# Designing an antibody Fv against a Streptomyces DUF6303 protein

The target is a DUF6303 family protein from an unclassified Streptomyces.

Target sequence: MSGTIRAQLADCGGWHLYVVLPDTGGVWPQLVWPAGASAPTLAERDEALAALGYEIVPGAAWQWCETSDTPDDPSATVWLYASVTVRLVAGVAP

Starting Fv, numbered sequentially along each chain: VH: EVQLVESGGGLVQPGGSLRLSCAASGFALSEFAMVWVRQAPGKGLEWVAFITINGDRKYYADTMKGRFTISRDNSKNTLYLQMNSLRAEDTAVYYCTRYVAGLSSKDVWGQGTLVTVSS VL: DIQMTQSPSSLSASVGDRVTITCSASSSVSSVYWYQQKPGKSPKPWIYRSSNRDSGVPSRFSGSGSGTDFTLTISSLQPEDFATYYCQHRKGVRYTFGQGTKVEIK

Co-folded model of the target and the binder:
Amino acid sequence: MSGTIRAQLADCGGWHLYVVLPDTGGVWPQLVWPAGASAPTLAERDEALAALGYEIVPGAAWQWCETSDTPDDPSATVWLYASVTVRLVAGVAP
Amino acid sequence: EVQLVESGGGLVQPGGSLRLSCAASGFALSEFAMVWVRQAPGKGLEWVAFITINGDRKYYADTMKGRFTISRDNSKNTLYLQMNSLRAEDTAVYYCTRYVAGLSSKDVWGQGTLVTVSS
Amino acid sequence: DIQMTQSPSSLSASVGDRVTITCSASSSVSSVYWYQQKPGKSPKPWIYRSSNRDSGVPSRFSGSGSGTDFTLTISSLQPEDFATYYCQHRKGVRYTFGQGTKVEIK
């Protein structure tokens, strides 16, 4: 199935919402909230995705995940991110 | 201060063309998705076109598709609407507006520019 | 696509009256926006995400609702409130506006 696309939300010195496009070999579409702001609400995430040209697939929901760069080290920093399946809003490319 | 100023409207005959401009000041146009909305005299508001933050995707109302083109020139901080094959029903005030996502959504609207399509 | 229907399309009211304008969506929507427009002027953002007043909007204005039914209420109408009010939904990149509600002097 071509077009299984995920968007992710992470706090990296400010909340970043980006669309994961590994096959493009370039910069992923993203929108950044100011440092110190609260995590964007579901409505704010929907608006951010639309500004990037994406929408959440019907029935999909944001899921929070955790990961670590060094899973064998119990003192290592844990990274939290949220993820959701998205699709392009139907339209015409430039 | 954040401001949008439309220009390029005027009187044009059916079948003609116009290019509307929307000059942004007080913010970088490249950071926002942008929208055109129109209002026929005495009528309500109607969405016309949308361009994504990166400018890589463009969207149009069904009745404008194929005739209108939204574009931007970030070096001039200006949004454009190229209107071709104009019809009498395209007569309206055209507004540009900034699409804002965030904690406080303060859309910025221009004052509008009038396009009159008449013989 | 989703249609937004406002009711009433117009109303006459006196200063001090409580006014309620409704906006009904043809299917469930996450939120609506409200705009105020005076004759000869551009629309002004008024209420965002259903219930949040834009900066400078008087506290007599309130927005509420969810699903398919949304309201804009003016608790005590003032002379500067006579205008046309539009509701709007944003689905993906498309804006859909209601047809407007004109609030006139009685």

Every structure and outcome here is a model's prediction, plausible but unconfirmed by experiment.

## Step 1: H:I53L/H:Y59V

On the binder's heavy chain (H:, with L: for light and no prefix for the target), H:I53 touches A51 and shares a backbone hydrogen bond with it. H:Y59 bonds to the V89 backbone and lies against V89, A90 and G91. What do leucine and valine do in their places?

Prediction: Computed binding goes down sharply, and the model finds no reliable pose. Valine probably lacks the reach for tyrosine's contacts, though either mutation could be responsible.

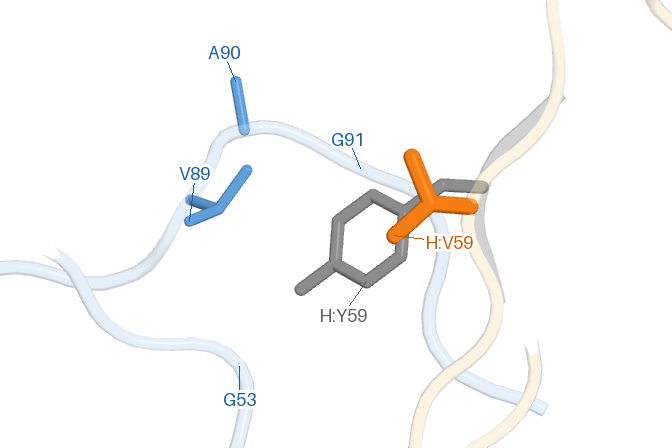
H:Y59V overlaid on the earlier pose, with the old side chain gray, the new one orange, and target residues G53, V89, A90 and G91 blue. Dashes in these pictures mark polar contacts in a single prediction; a bond that most other predictions lack is treated as absent in the text.

## Step 2: H:L103P

H:L103, in CDR-H3, only grazes A37 and E44. How does a proline fare here?

Prediction: It ranks higher and is kept. H:P103 rests against V32, W33 and P34, while H:A101 loses its packing against E47. The rigid ring may settle the loop onto this nonpolar patch.

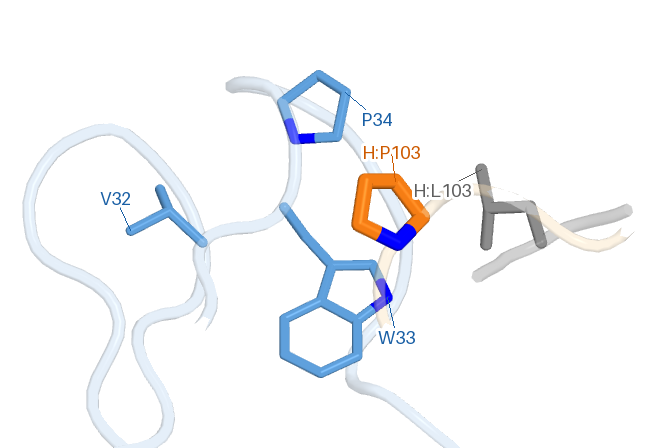
H:L103P beside V32, W33 and P34, with the old binder overlaid on the new pose.

## Step 3: H:R57Y/H:V100P

H:R57, in CDR-H2, hydrogen-bonds to the backbone of V89 and G91, while H:V100 in CDR-H3 brushes E47. What follows from tyrosine and proline?

Prediction: The pair outperforms in silico and carries forward. H:Y57 hydrogen-bonds to Y54 and packs with Y54, L88 and V92, and the backbone bond of H:K58 shifts from V92 to A93. H:P100 still just brushes E47. An aromatic ring plausibly suits this hydrophobic surface, but neither mutation is tested alone.

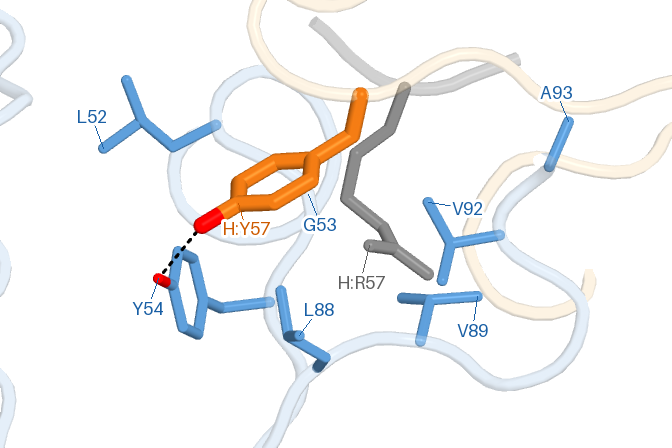
H:R57Y among target residues including Y54, L88 and V92.

## Step 4: H:F50N

H:F50, in CDR-H2, has only slight contact with A50 and A51. Does a small, polar asparagine change anything?

Prediction: The variant is less likely to bind, by the model, and is dropped. H:N50 makes no lasting contact, and H:Y57 loses Y54 and V92. The phenylalanine may help position its loop.

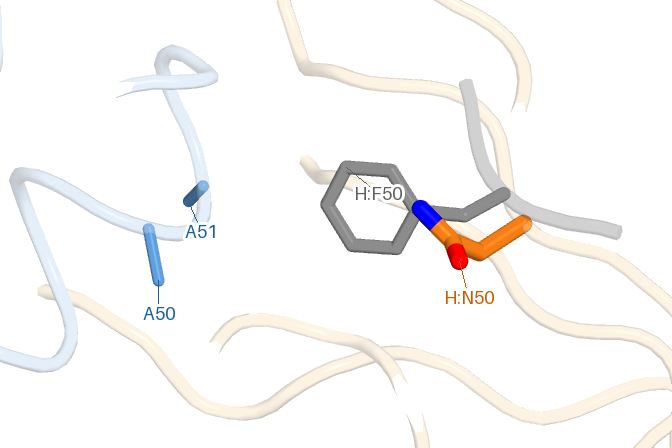
H:F50N near A50 and A51.

## Step 5: H:T52P/H:K58Q

In CDR-H2, H:T52 sits against A51 and L52, and H:K58 pairs its backbone with that of A93. What happens with proline and glutamine?

Prediction: This design ranks lower and is set aside. Both new residues merely skim the target, and the bonds to A93 and Y54 disappear. Proline may reshape the loop, although glutamine could contribute.

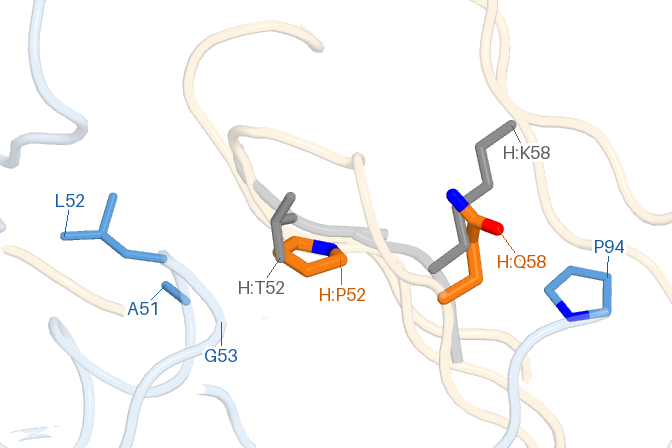
H:T52P/H:K58Q with A51, L52, G53 and P94.

## Step 6: H:I53L/H:A101N

H:I53 now contacts L31, A51 and L52, with its backbone bond to A51 intact, and H:A101 again leans on E47. Where do leucine and asparagine take the design?

Prediction: Computed binding goes up, and both mutations stay. H:L53 keeps the backbone bond and the packing with A51 and L52. H:N101 reaches L31, and H:P100 closes in on E47. The two loops may share the surface better. Leucine's acceptance also points to H:Y59V as the likelier culprit in step 1.

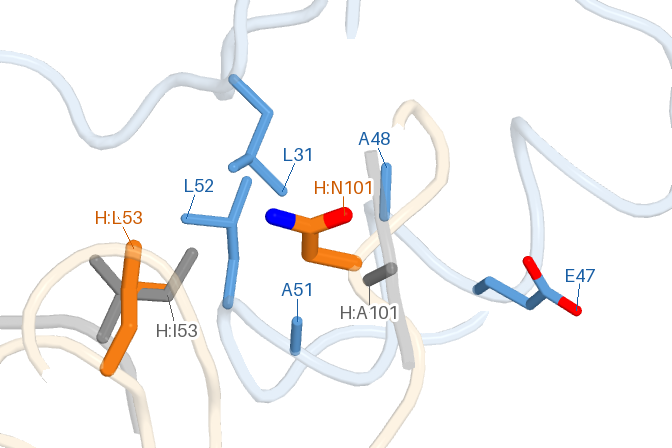
H:I53L/H:A101N with L31, E47, A48, A51 and L52.

## Step 7: H:F50L/H:Y57W

H:F50 grazes A50 and A51, while H:Y57 bonds to Y54 and packs with Y54, L88 and V92. How do leucine and tryptophan compare?

Prediction: They underperform badly in silico and are discarded. H:L50 has no stable contact. H:W57 lies against L88 and G91 to A93, without the Y54 bond. Tryptophan may fit tyrosine's site poorly, but replacing H:F50 also cost that bond in step 4.

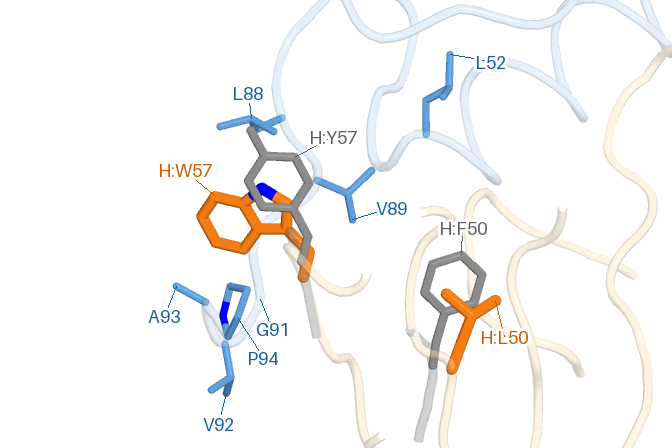
H:F50L/H:Y57W with target residues including L88, G91, V92 and A93.

## Step 8: H:Y57W/H:G102Y

H:G102, in CDR-H3, lightly touches W33, E44, E47 and A48. What if it becomes tyrosine while tryptophan replaces H:Y57, the partner of Y54?

Prediction: The variant ranks far lower and is not kept. H:W57 contacts L88 and A93 but misses Y54, H:Y102 meets L31, and H:K58 loses its bond to A93. Either large ring could be displacing its loop.

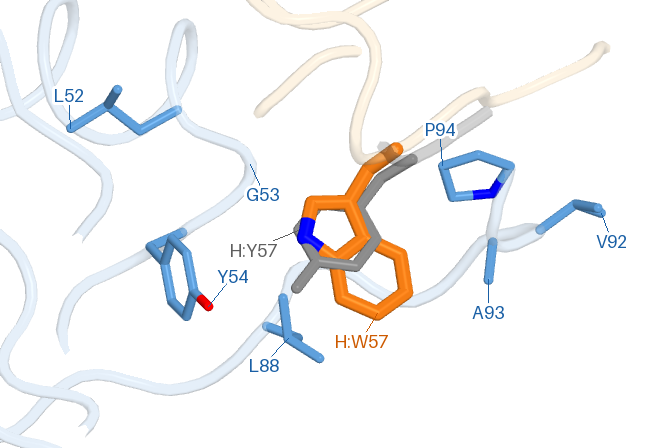
H:Y57W with target residues including Y54, L88 and A93.

## Step 9: H:L53W/L:R94T

H:L53 holds A51 and L52, and L:R94 in CDR-L3 hydrogen-bonds to the A90 backbone. What comes of tryptophan and threonine?

Prediction: Computed binding goes down steeply, so neither stays. H:W53 touches P29 and L52 but loses the A51 backbone bond, and L:T94 makes no consistent contact. Too much bulk at one site and too little reach at the other are both plausible causes.

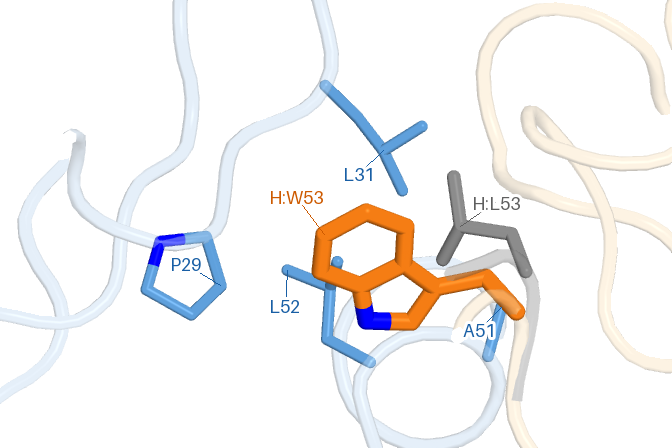
H:L53W near P29, L31, A51 and L52.

## Step 10: H:L53F/L:V93D

L:V93, in CDR-L3, rests on V89. Suppose it becomes aspartate, and H:L53, against A51 and L52, becomes phenylalanine. Which way does the design move?

Prediction: By the model it is much less likely to bind, and it is dropped. No dependable pose emerges, so contacts cannot explain the result. A charge beside nonpolar V89 may be costly, as may a ring beside A51.

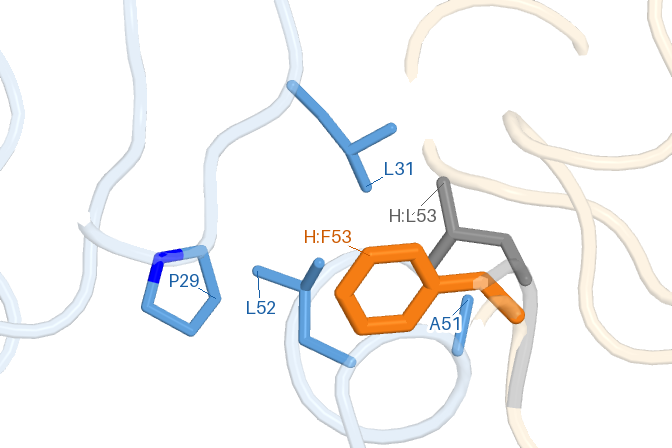
H:L53F near P29, L31, A51 and L52.

## Step 11: H:S105D

H:S105, in CDR-H3, hydrogen-bonds to E47. What does aspartate do next to that glutamate?

Prediction: The ranking is about level, and serine stays. H:D105 hardly touches E47, which suggests that the hydrogen bond contributes little.

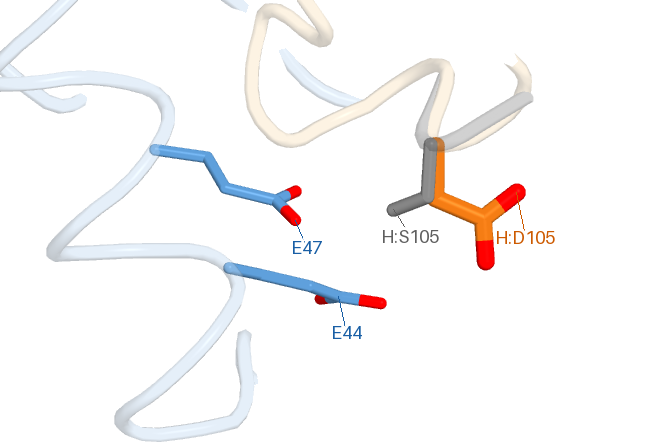
H:S105D near E44 and E47.

## Step 12: H:S105P

What if the same serine, bonded to E47, becomes proline?

Prediction: The design ranks far lower, so serine stays again. H:P105 also has little contact with E47. Since aspartate gives up the bond without penalty, proline's constraint on the backbone is the likelier cause.

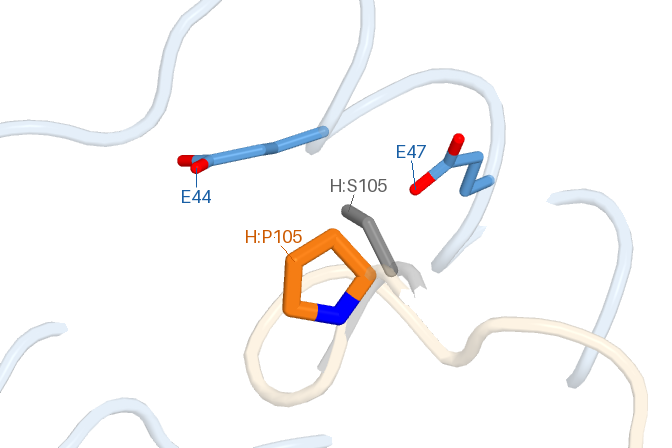
H:S105P near E44 and E47.

## Step 13: L:Y33Q

L:Y33 in CDR-L1, initially bonded to E47, now only brushes it. How does glutamine fare?

Prediction: It underperforms heavily in silico and is rejected. L:Q33 has no persistent target contact, although L:R90 gains a salt bridge to E47. The contacts do not explain the drop; perhaps the ring supports neighboring loops.

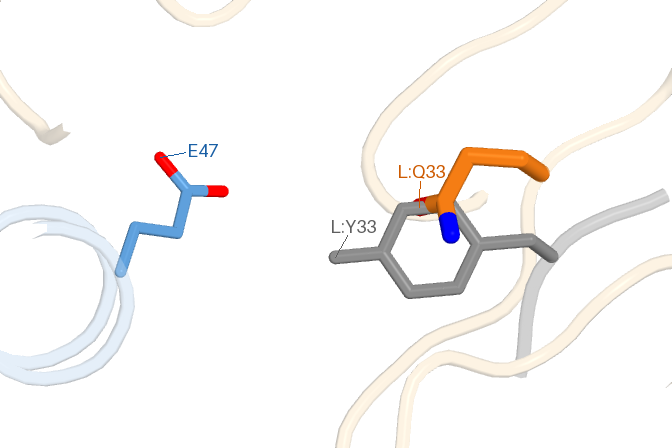
L:Y33Q near E47.

## Step 14: H:Y57M/H:P103A

H:Y57 engages Y54, L88 and V92, and H:P103 lies on W33. What is the effect of methionine and alanine?

Prediction: Computed binding goes far down, and the pair is discarded. H:M57 retains those neighbors but lacks the Y54 hydrogen bond, and H:A103 touches P34 instead of W33. The missing bond, a looser CDR-H3 or both may be responsible.

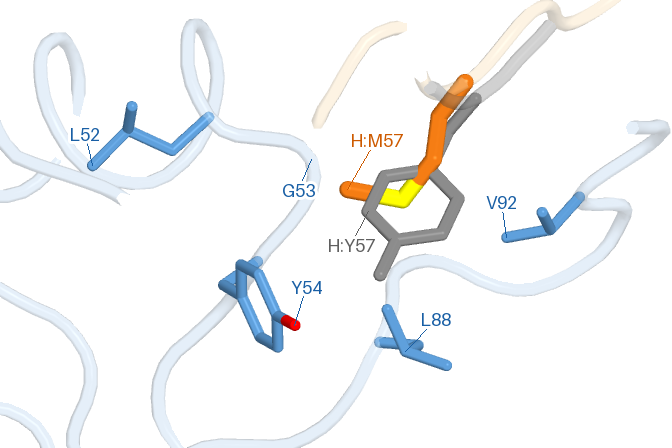
H:Y57M with L52, G53, Y54, L88 and V92.

## Step 15: H:S105R/L:G92S

H:S105 bonds to E47, and L:G92 in CDR-L3 skims A50, E55 and V89. What do arginine and serine bring?

Prediction: The pair outperforms the best design so far in silico and is kept. H:R105 only grazes E47, and L:S92 adds a faint touch of Y54, so contacts offer little explanation. Arginine may complement the acidic surface around E44 and E47, but its effect cannot be separated from serine's.

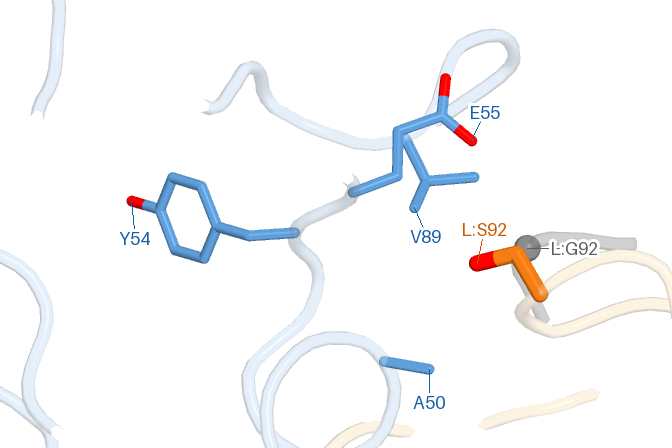
L:G92S near A50, Y54, E55 and V89.

## What does this target want?

The best design comes from step 15 and ranks far above the start in predicted binding. It carries H:I53L/H:R57Y/H:V100P/H:A101N/H:L103P/H:S105R/L:G92S.

Final sequence: VH: EVQLVESGGGLVQPGGSLRLSCAASGFALSEFAMVWVRQAPGKGLEWVAFITLNGDYKYYADTMKGRFTISRDNSKNTLYLQMNSLRAEDTAVYYCTRYPNGPSRKDVWGQGTLVTVSS VL: DIQMTQSPSSLSASVGDRVTITCSASSSVSSVYWYQQKPGKSPKPWIYRSSNRDSGVPSRFSGSGSGTDFTLTISSLQPEDFATYYCQHRKSVRYTFGQGTKVEIK

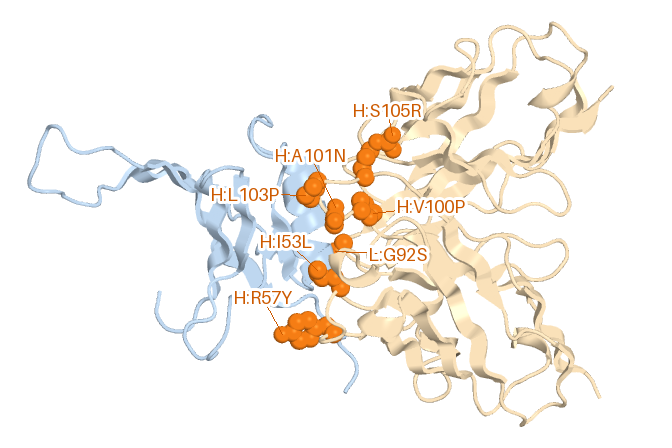
The final complex, with the target pale blue, the binder pale orange and the mutated side chains as orange spheres.

The predictions favor a CDR-H2 that spans two surfaces. Against A51 and L52 on the target's helix, they favor H:T52 and an aliphatic side chain at H:53 that preserves the backbone bond. Along Y54 and L88 to A93, they favor tyrosines at H:57 and H:59, each combining packing with a hydrogen bond, supported by the H:K58 backbone, nonpolar L:V93 and the long reach of L:R94.

In CDR-H3, the favored design sets prolines against W33 and E47, H:N101 against L31 and H:Y99 along the helix. From the light chain, positively charged L:R49 pairs with E47.

The model disfavors proline at H:105 and replacing the rings of H:F50 or L:Y33, however slight their contacts. Aromatics at H:53 or H:102, tryptophan or methionine at H:57, proline at H:52 and aspartate at L:93 also look unfavorable, though each is tested only alongside another mutation.